# Recognition of a PqqD-Family Protein by an Antibody Fv: A Case Study

The target was a PqqD family protein from an unclassified member of the Theionarchaea, possibly a single domain of a longer chain. The best-known PqqD proteins bind the precursor peptide during synthesis of the redox cofactor pyrroloquinoline quinone.

Target sequence: MKQDTSLSLVKQVRIREEEFGAIVYDFVKEKAIAVNKTGLSILNLLEERNYTIDQLTEELSRRYKGDVSVIRNHVIAFVERMLEAGIIEGGNGNEQE

The binder was an antibody Fv, a heavy and a light variable domain. Its residues are numbered sequentially along each chain, not by an antibody scheme.

Starting design: VH: EVQLQQSGAELVKPGASVKLSCTSSGFTFNGYAVQWVKQRPEEGLEWIGRIYPFIGTTKYDPKFQGKATITVDTSSNTAYLQLNSLTSEDTALYYCTRGPLKNPFLIDYWGQGTLVTVSA VL: DIQMTQSPASLSASVGETVTITCRASGNIDNKLSWFQQKQGKSPQLLVYSASNLADGVPSRFSGSGSGTQYSLKINSLQPEDFGTYYCQHYYTAIPTFGGGTKLEIK

The site combined greasy and acidic surface. Helical residues I53, I76, V79 and L83 lay near strand residue L7 and offered hydrophobic contact, while E80 and E84 brought negative charge to the same area. Around them ran the N-terminal loop, with T5, and the C-terminal stretch from E89 to Q96.

The starting design engaged this surface mainly through the second heavy-chain loop, CDR-H2. There R50 formed salt bridges with E80 and E84, Y52 and T57 hydrogen bonded to E84 and E80 respectively, and F54 and I55 covered the hydrophobic residues. Both the structures and the verdicts on binding below come from computation; none was measured in the laboratory.

Each design carried its replacements on the working design, the best found up to that point.

## 1. Heavy F27Y

Heavy F27 lies at the start of CDR-H1 and had no steady contact with the target. The replacement added a hydroxyl group to its aromatic ring. The predicted outcome of F27Y for engagement of the target was no real change, and the working design stayed as it was. Y27 also made no steady contact, so a small change in polarity here probably went unnoticed by the target.

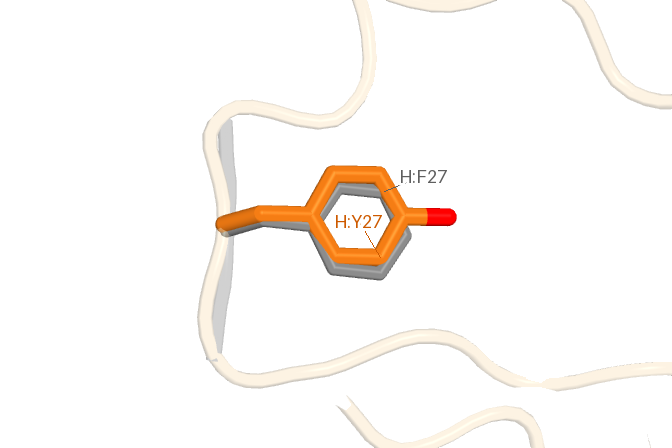
Heavy F27Y, with the old side chain in gray and the new one in orange; no target residue, which would be blue, lies close enough to be drawn. In every panel, a dashed line is a polar contact in that particular model; some don't hold up in repeat predictions, and the text doesn't count them.

## 2. Heavy Y52N with heavy L106I

Heavy Y52, in CDR-H2, lay against target E80 and hydrogen bonded to E84. Y52N exchanged its large aromatic side chain for a short polar one. The same design carried L106I in CDR-H3, where L106 had no steady target contact. With the two replacements together, the predicted hold of the binder on the target loosened greatly, and neither was kept. The model gave no dependable placement, so new contacts could not be read. Loss of the tyrosine's reach and aromatic surface may have contributed, but the pairing leaves the share of each replacement open.

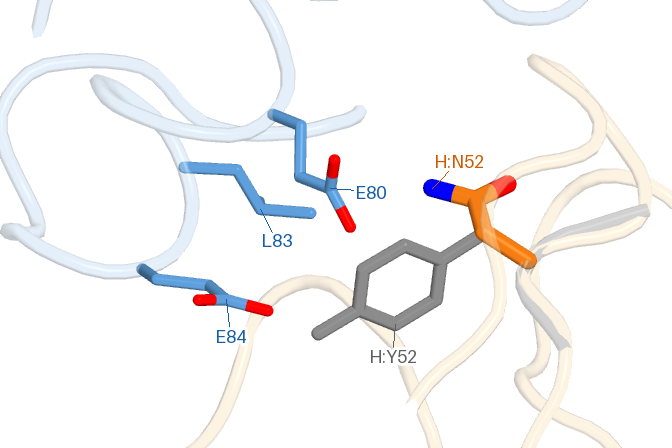
Heavy Y52N laid onto the earlier design's pose, near target E80, L83 and E84.

## 3. Heavy I55F

Heavy I55, also in CDR-H2, packed against target I53, I76 and E80. I55F kept the position hydrophobic but put a bulkier, flat ring in place of the branched chain. Binding-wise, the I55F variant was predicted to be impaired, and I55 was retained. No trustworthy pose emerged for F55. Since greasy character was preserved, the likelier difficulty was size or shape.

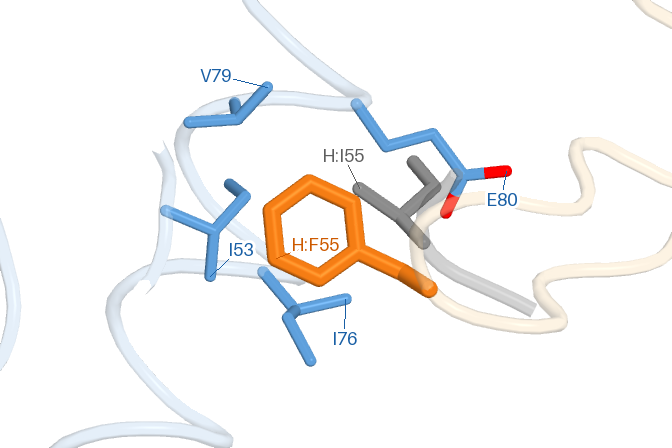
Heavy I55F laid onto the earlier design's pose, with target I53, I76, V79 and E80.

## 4. Heavy N30Y

Heavy N30, in CDR-H1, met the target's N-terminal loop, where its backbone hydrogen bonded to T5. N30Y left that backbone in place but attached a far larger aromatic side chain. The predicted outcome of N30Y for engagement of the target was a loss, and N30 remained in the working design. The modelled complex was too uncertain to show what Y30 touched. The added bulk may have disturbed the close approach to the loop.

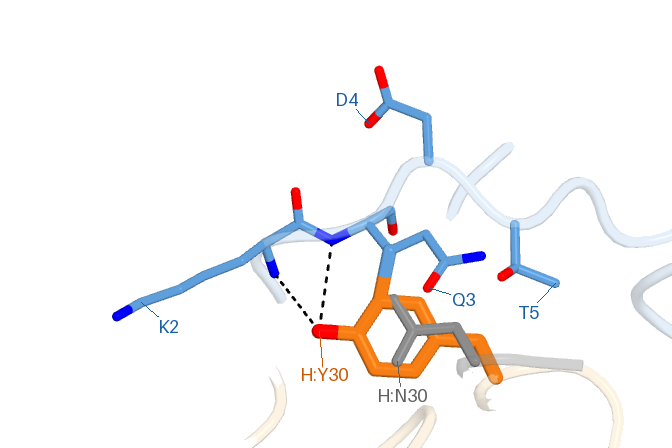
Heavy N30Y beside target K2, Q3, D4 and T5.

## 5. Light Y49R

Light Y49 is a framework residue that made only a glancing contact with target Q96. Y49R replaced the aromatic ring with a long, positively charged chain. With Y49R, the predicted hold of the binder on the target was essentially unchanged, and the replacement was not carried forward. R49 found no steady partner, so its charge probably had little to act on.

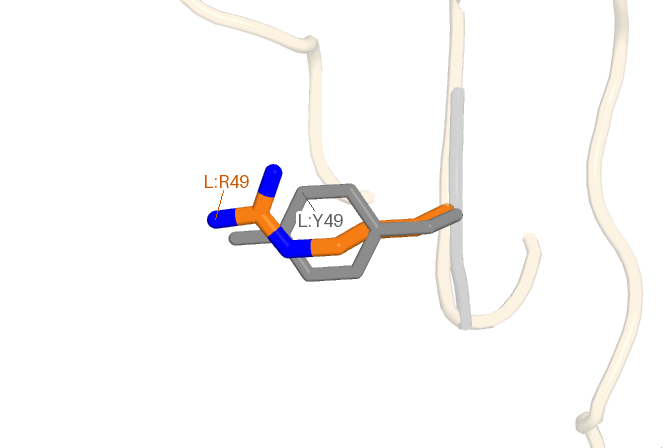
Light Y49R, with no target residue close enough to be drawn.

## 6. Heavy I55V with heavy L106I

This design returned to heavy I55, still packed on target I53, I76 and E80, and shortened it to valine. It also carried L106I, at the CDR-H3 position without steady target contact. Binding-wise, the paired variant was predicted to be impaired, and both replacements were dropped. The interface was not modelled with confidence. Valine is hydrophobic but smaller than isoleucine, so lost contact area is a plausible cause, though this design alone could not separate it from the change at 106.

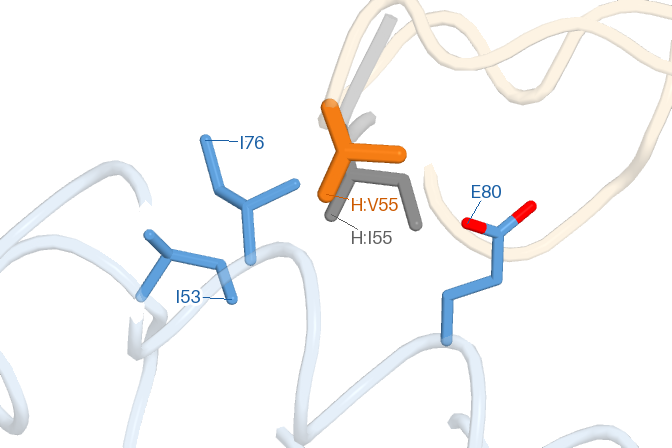
Heavy I55V, from the paired design, laid onto the earlier design's pose near target I53, I76 and E80.

## 7. Heavy I55V

Here the valine stood alone, with L106 left intact. The position and its contacts in the working design were those just described. The predicted outcome of I55V for engagement of the target was a loss, and I55 was kept again. Once more no reliable pose was available. The valine was thus unfavorable without any help from L106I. With phenylalanine also disfavored, the likely reading is that this pocket is sensitive to side-chain size in both directions.

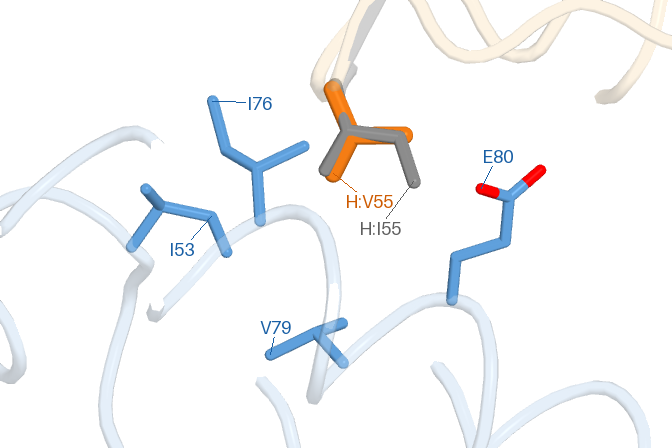
Heavy I55V alone, laid onto the earlier design's pose with target I53, I76, V79 and E80.

## 8. Heavy N103L

Heavy N103, in CDR-H3, lightly brushed target E95 and Q96. N103L exchanged a polar side chain for a hydrophobic one of similar size. With N103L, the predicted hold of the binder on the target was about the same, and the working design did not change. The binder's modelled position shifted, and L103 made no steady contact. The small stake of N103 in the interface probably explains the tolerance.

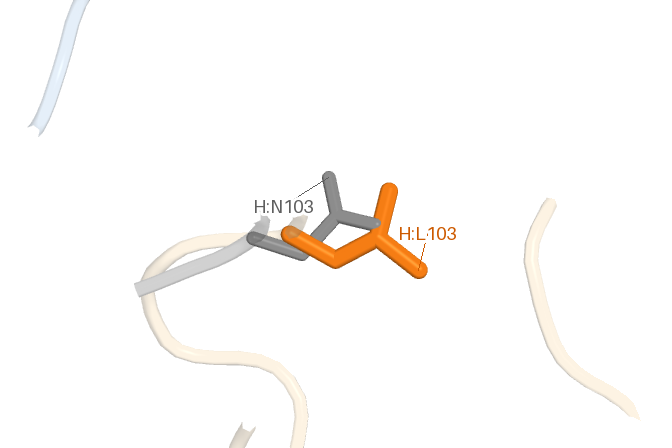
Heavy N103L, with no target residue close enough to be drawn.

## 9. Heavy P104V

Heavy P104, next along CDR-H3, had no steady contact with the target. P104V replaced the rigid proline ring with a branched hydrophobic side chain. Binding-wise, the P104V variant was predicted to be greatly improved, and V104 entered the working design. It packed against target L83 and E84. Elsewhere, heavy F54 gained contact with V79, and light Y92 hydrogen bonded to K31. The valine probably helped by adding hydrophobic contact at L83.

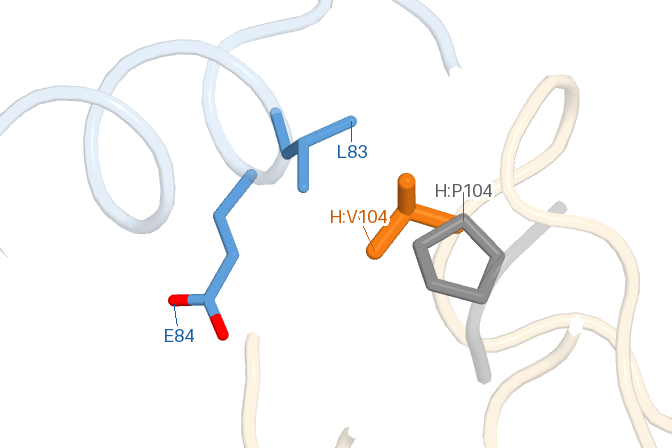
Heavy P104V beside target L83 and E84.

## 10. Heavy Y32W with heavy Y52G

Two tyrosines changed together on the V104 background. Heavy Y32, in CDR-H1, packed on target G93, and Y32W enlarged its ring system. Heavy Y52 packed on E80 and E84 and hydrogen bonded to E84, and Y52G removed its side chain entirely. The predicted outcome of this pair for engagement of the target was a large loss, and both tyrosines stayed. The pose shifted: W32 moved to N92, while G52 only grazed E80. Heavy N30, P53 and F54 picked up new contacts, but the N30 bond to T5, the packing of I55 on I53 and that of K102 on E89 disappeared. Losing the Y52 side chain is a likely contributor, though the pair was not separated.

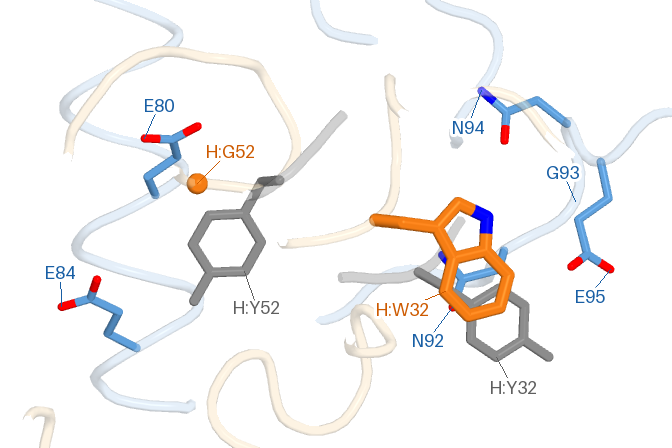
Heavy Y32W and Y52G, with target E80, E84, N92, G93, N94 and E95.

## 11. Heavy F54S

Heavy F54, in CDR-H2, lay across target T5, L7, I53, V79 and L83, a largely hydrophobic patch. F54S replaced its broad ring with a small polar side chain. With F54S, the predicted hold of the binder on the target loosened greatly, and F54 was kept. The model could not place the interface reliably. Serine has neither the size nor the greasy character to cover such a patch, which probably accounts for much of the loss.

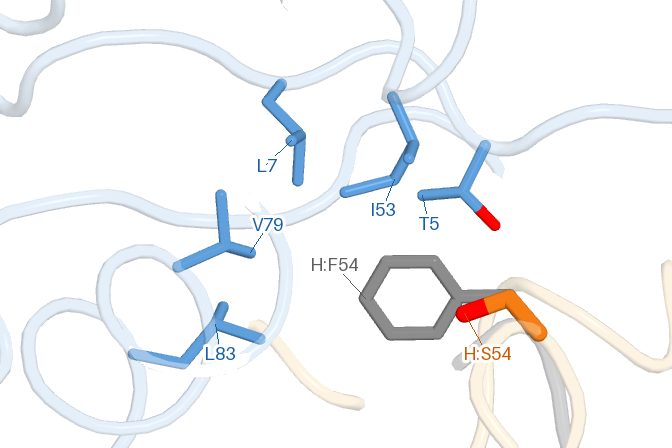
Heavy F54S laid onto the earlier design's pose, among target T5, L7, I53, V79 and L83.

## 12. Light S50T

Light S50, in CDR-L2, had no steady target contact. S50T kept the hydroxyl group and added a methyl group. Binding-wise, the S50T variant was predicted to be practically unchanged, and S50 remained. T50 made no steady contact either, so so small an addition probably had nothing to press against.

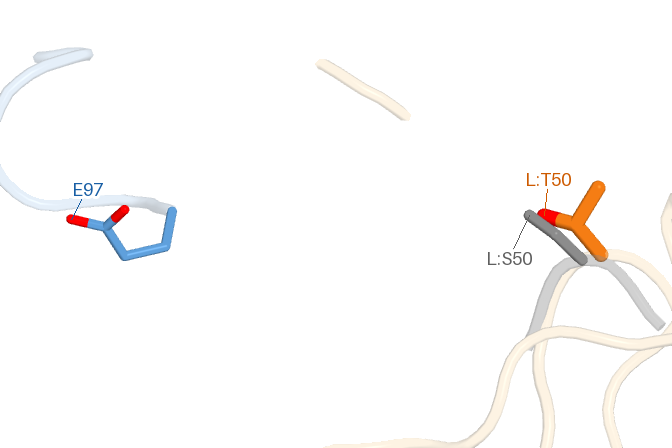
Light S50T, with target E97 nearby.

## 13. Heavy Y32F with light K32R

Heavy Y32 still packed on target G93, and Y32F removed only its hydroxyl group. Light K32, in CDR-L1, had no steady contact, and K32R exchanged one positive side chain for another. The predicted outcome of the pair for engagement of the target was an improvement, and both replacements joined the working design. The contacts do not explain it: F32 lost its steady touch on the target, and R32 sat near target K29, a like charge that would not be expected to help. Which replacement mattered is unknown.

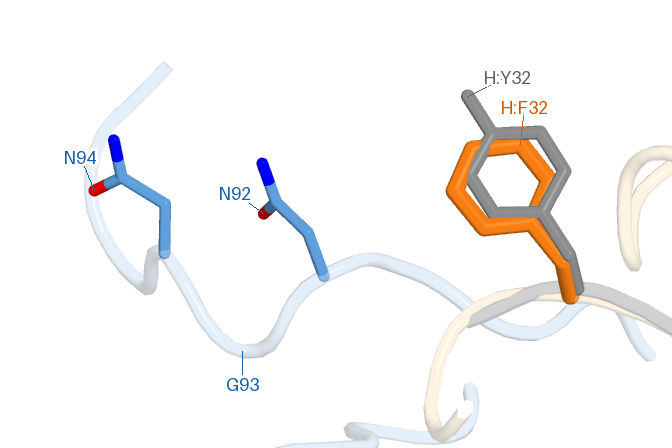
Heavy Y32F, with target N92, G93 and N94.

## 14. Heavy V104P

This design restored proline at heavy 104, where valine was packing on target L83 and E84. With V104P, the predicted hold of the binder on the target loosened greatly, and V104 stayed. The pose shifted, and P104 merely grazed L83. As before, the valine's packing is the probable source of the difference.

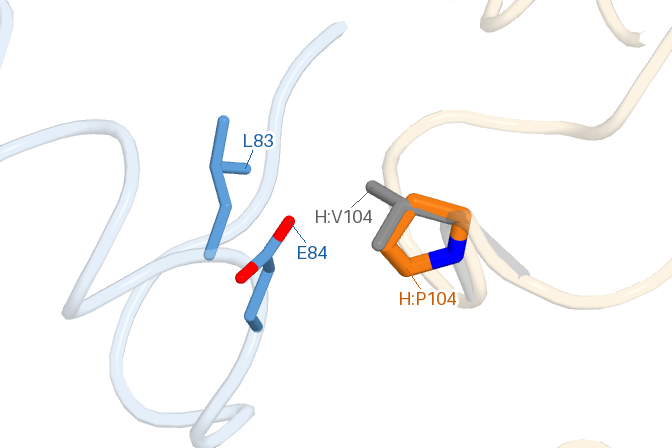
Heavy V104P beside target L83 and E84.

## 15. Heavy R50Q

Heavy R50, at the base of CDR-H2, formed salt bridges with target E80 and E84. R50Q kept a polar side chain but removed the positive charge. Binding-wise, the R50Q variant was predicted to be severely impaired, and R50 was retained. No firm pose was found for Q50. A neutral side chain cannot form salt bridges with the two glutamates, which is the likely reason.

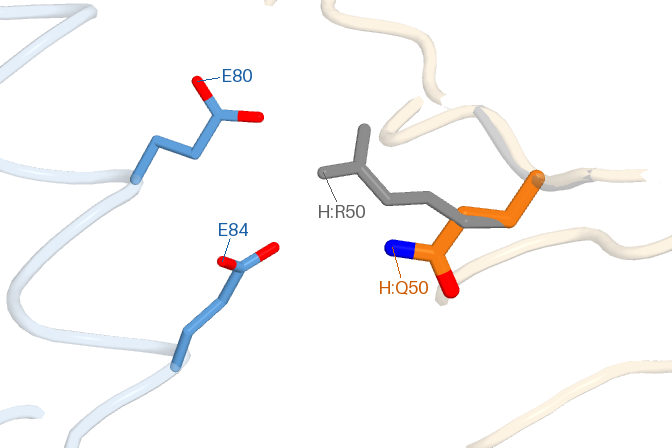
Heavy R50Q laid onto the earlier design's pose, near target E80 and E84.

## 16. Heavy G31N

Heavy G31, in CDR-H1, only skimmed target T5 and G91. G31N introduced a polar side chain where there had been none. The predicted outcome of G31N for engagement of the target was an improvement, and N31 was adopted. It hydrogen bonded to T5 and packed on G91, contacts that glycine, lacking a side chain, was poorly equipped to make.

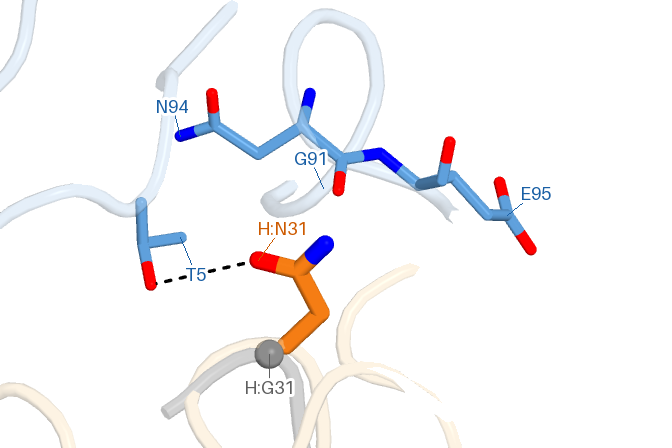
Heavy G31N, with target T5, G91, N94 and E95.

## The final design

The last working design was also the best overall, and its predicted binding was far better than that of the start. It carried heavy G31N, Y32F and P104V, and light K32R.

Final design: VH: EVQLQQSGAELVKPGASVKLSCTSSGFTFNNFAVQWVKQRPEEGLEWIGRIYPFIGTTKYDPKFQGKATITVDTSSNTAYLQLNSLTSEDTALYYCTRGPLKNVFLIDYWGQGTLVTVSA VL: DIQMTQSPASLSASVGETVTITCRASGNIDNRLSWFQQKQGKSPQLLVYSASNLADGVPSRFSGSGSGTQYSLKINSLQPEDFGTYYCQHYYTAIPTFGGGTKLEIK

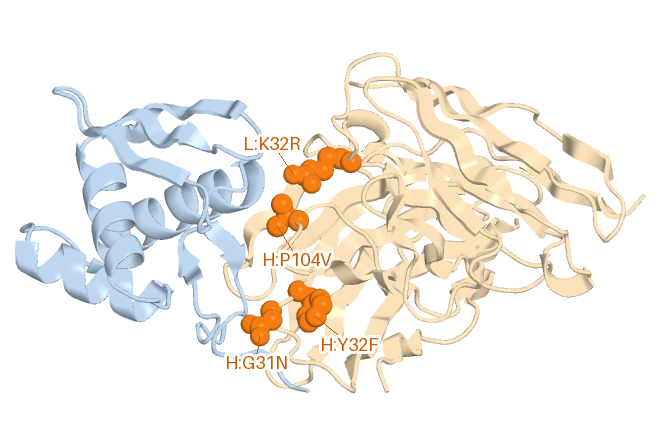
The whole final complex, with the target in pale blue, the binder in pale orange and the side chains that differ from the start as orange spheres.

## What this target wants from a binder

The predictions favor a heavy chain that matches the target's mixture of grease and negative charge. At position 50 they favor a positive side chain facing E80 and E84; neutral glutamine was heavily disfavored. At 54 they favor a large aromatic over the hydrophobic patch, not a small polar residue. At 55 isoleucine did better than either valine or phenylalanine, so hydrophobicity alone is not enough. Tyrosine at 52 appears valuable for its contacts with both glutamates, although its two replacements were each tested alongside another change.

Valine at 104 is favored over proline, a preference seen in both directions. Near the N-terminal loop, asparagine suits both 30 and 31: tyrosine was disfavored at 30, and glycine was the weaker choice at 31.

Some advice must stay tentative. Phenylalanine at heavy 32 and arginine at light 32 were favored only as a pair, and tryptophan at heavy 32 was tested only beside the loss of Y52. L106I was never tested alone. Heavy 27 and 103 and light 49 and 50 tolerated the changes tried, which suggests that they offer little leverage. What the predictions most clearly advise against is giving up the charge at 50, the aromatic surface at 54 or the close fit at 55.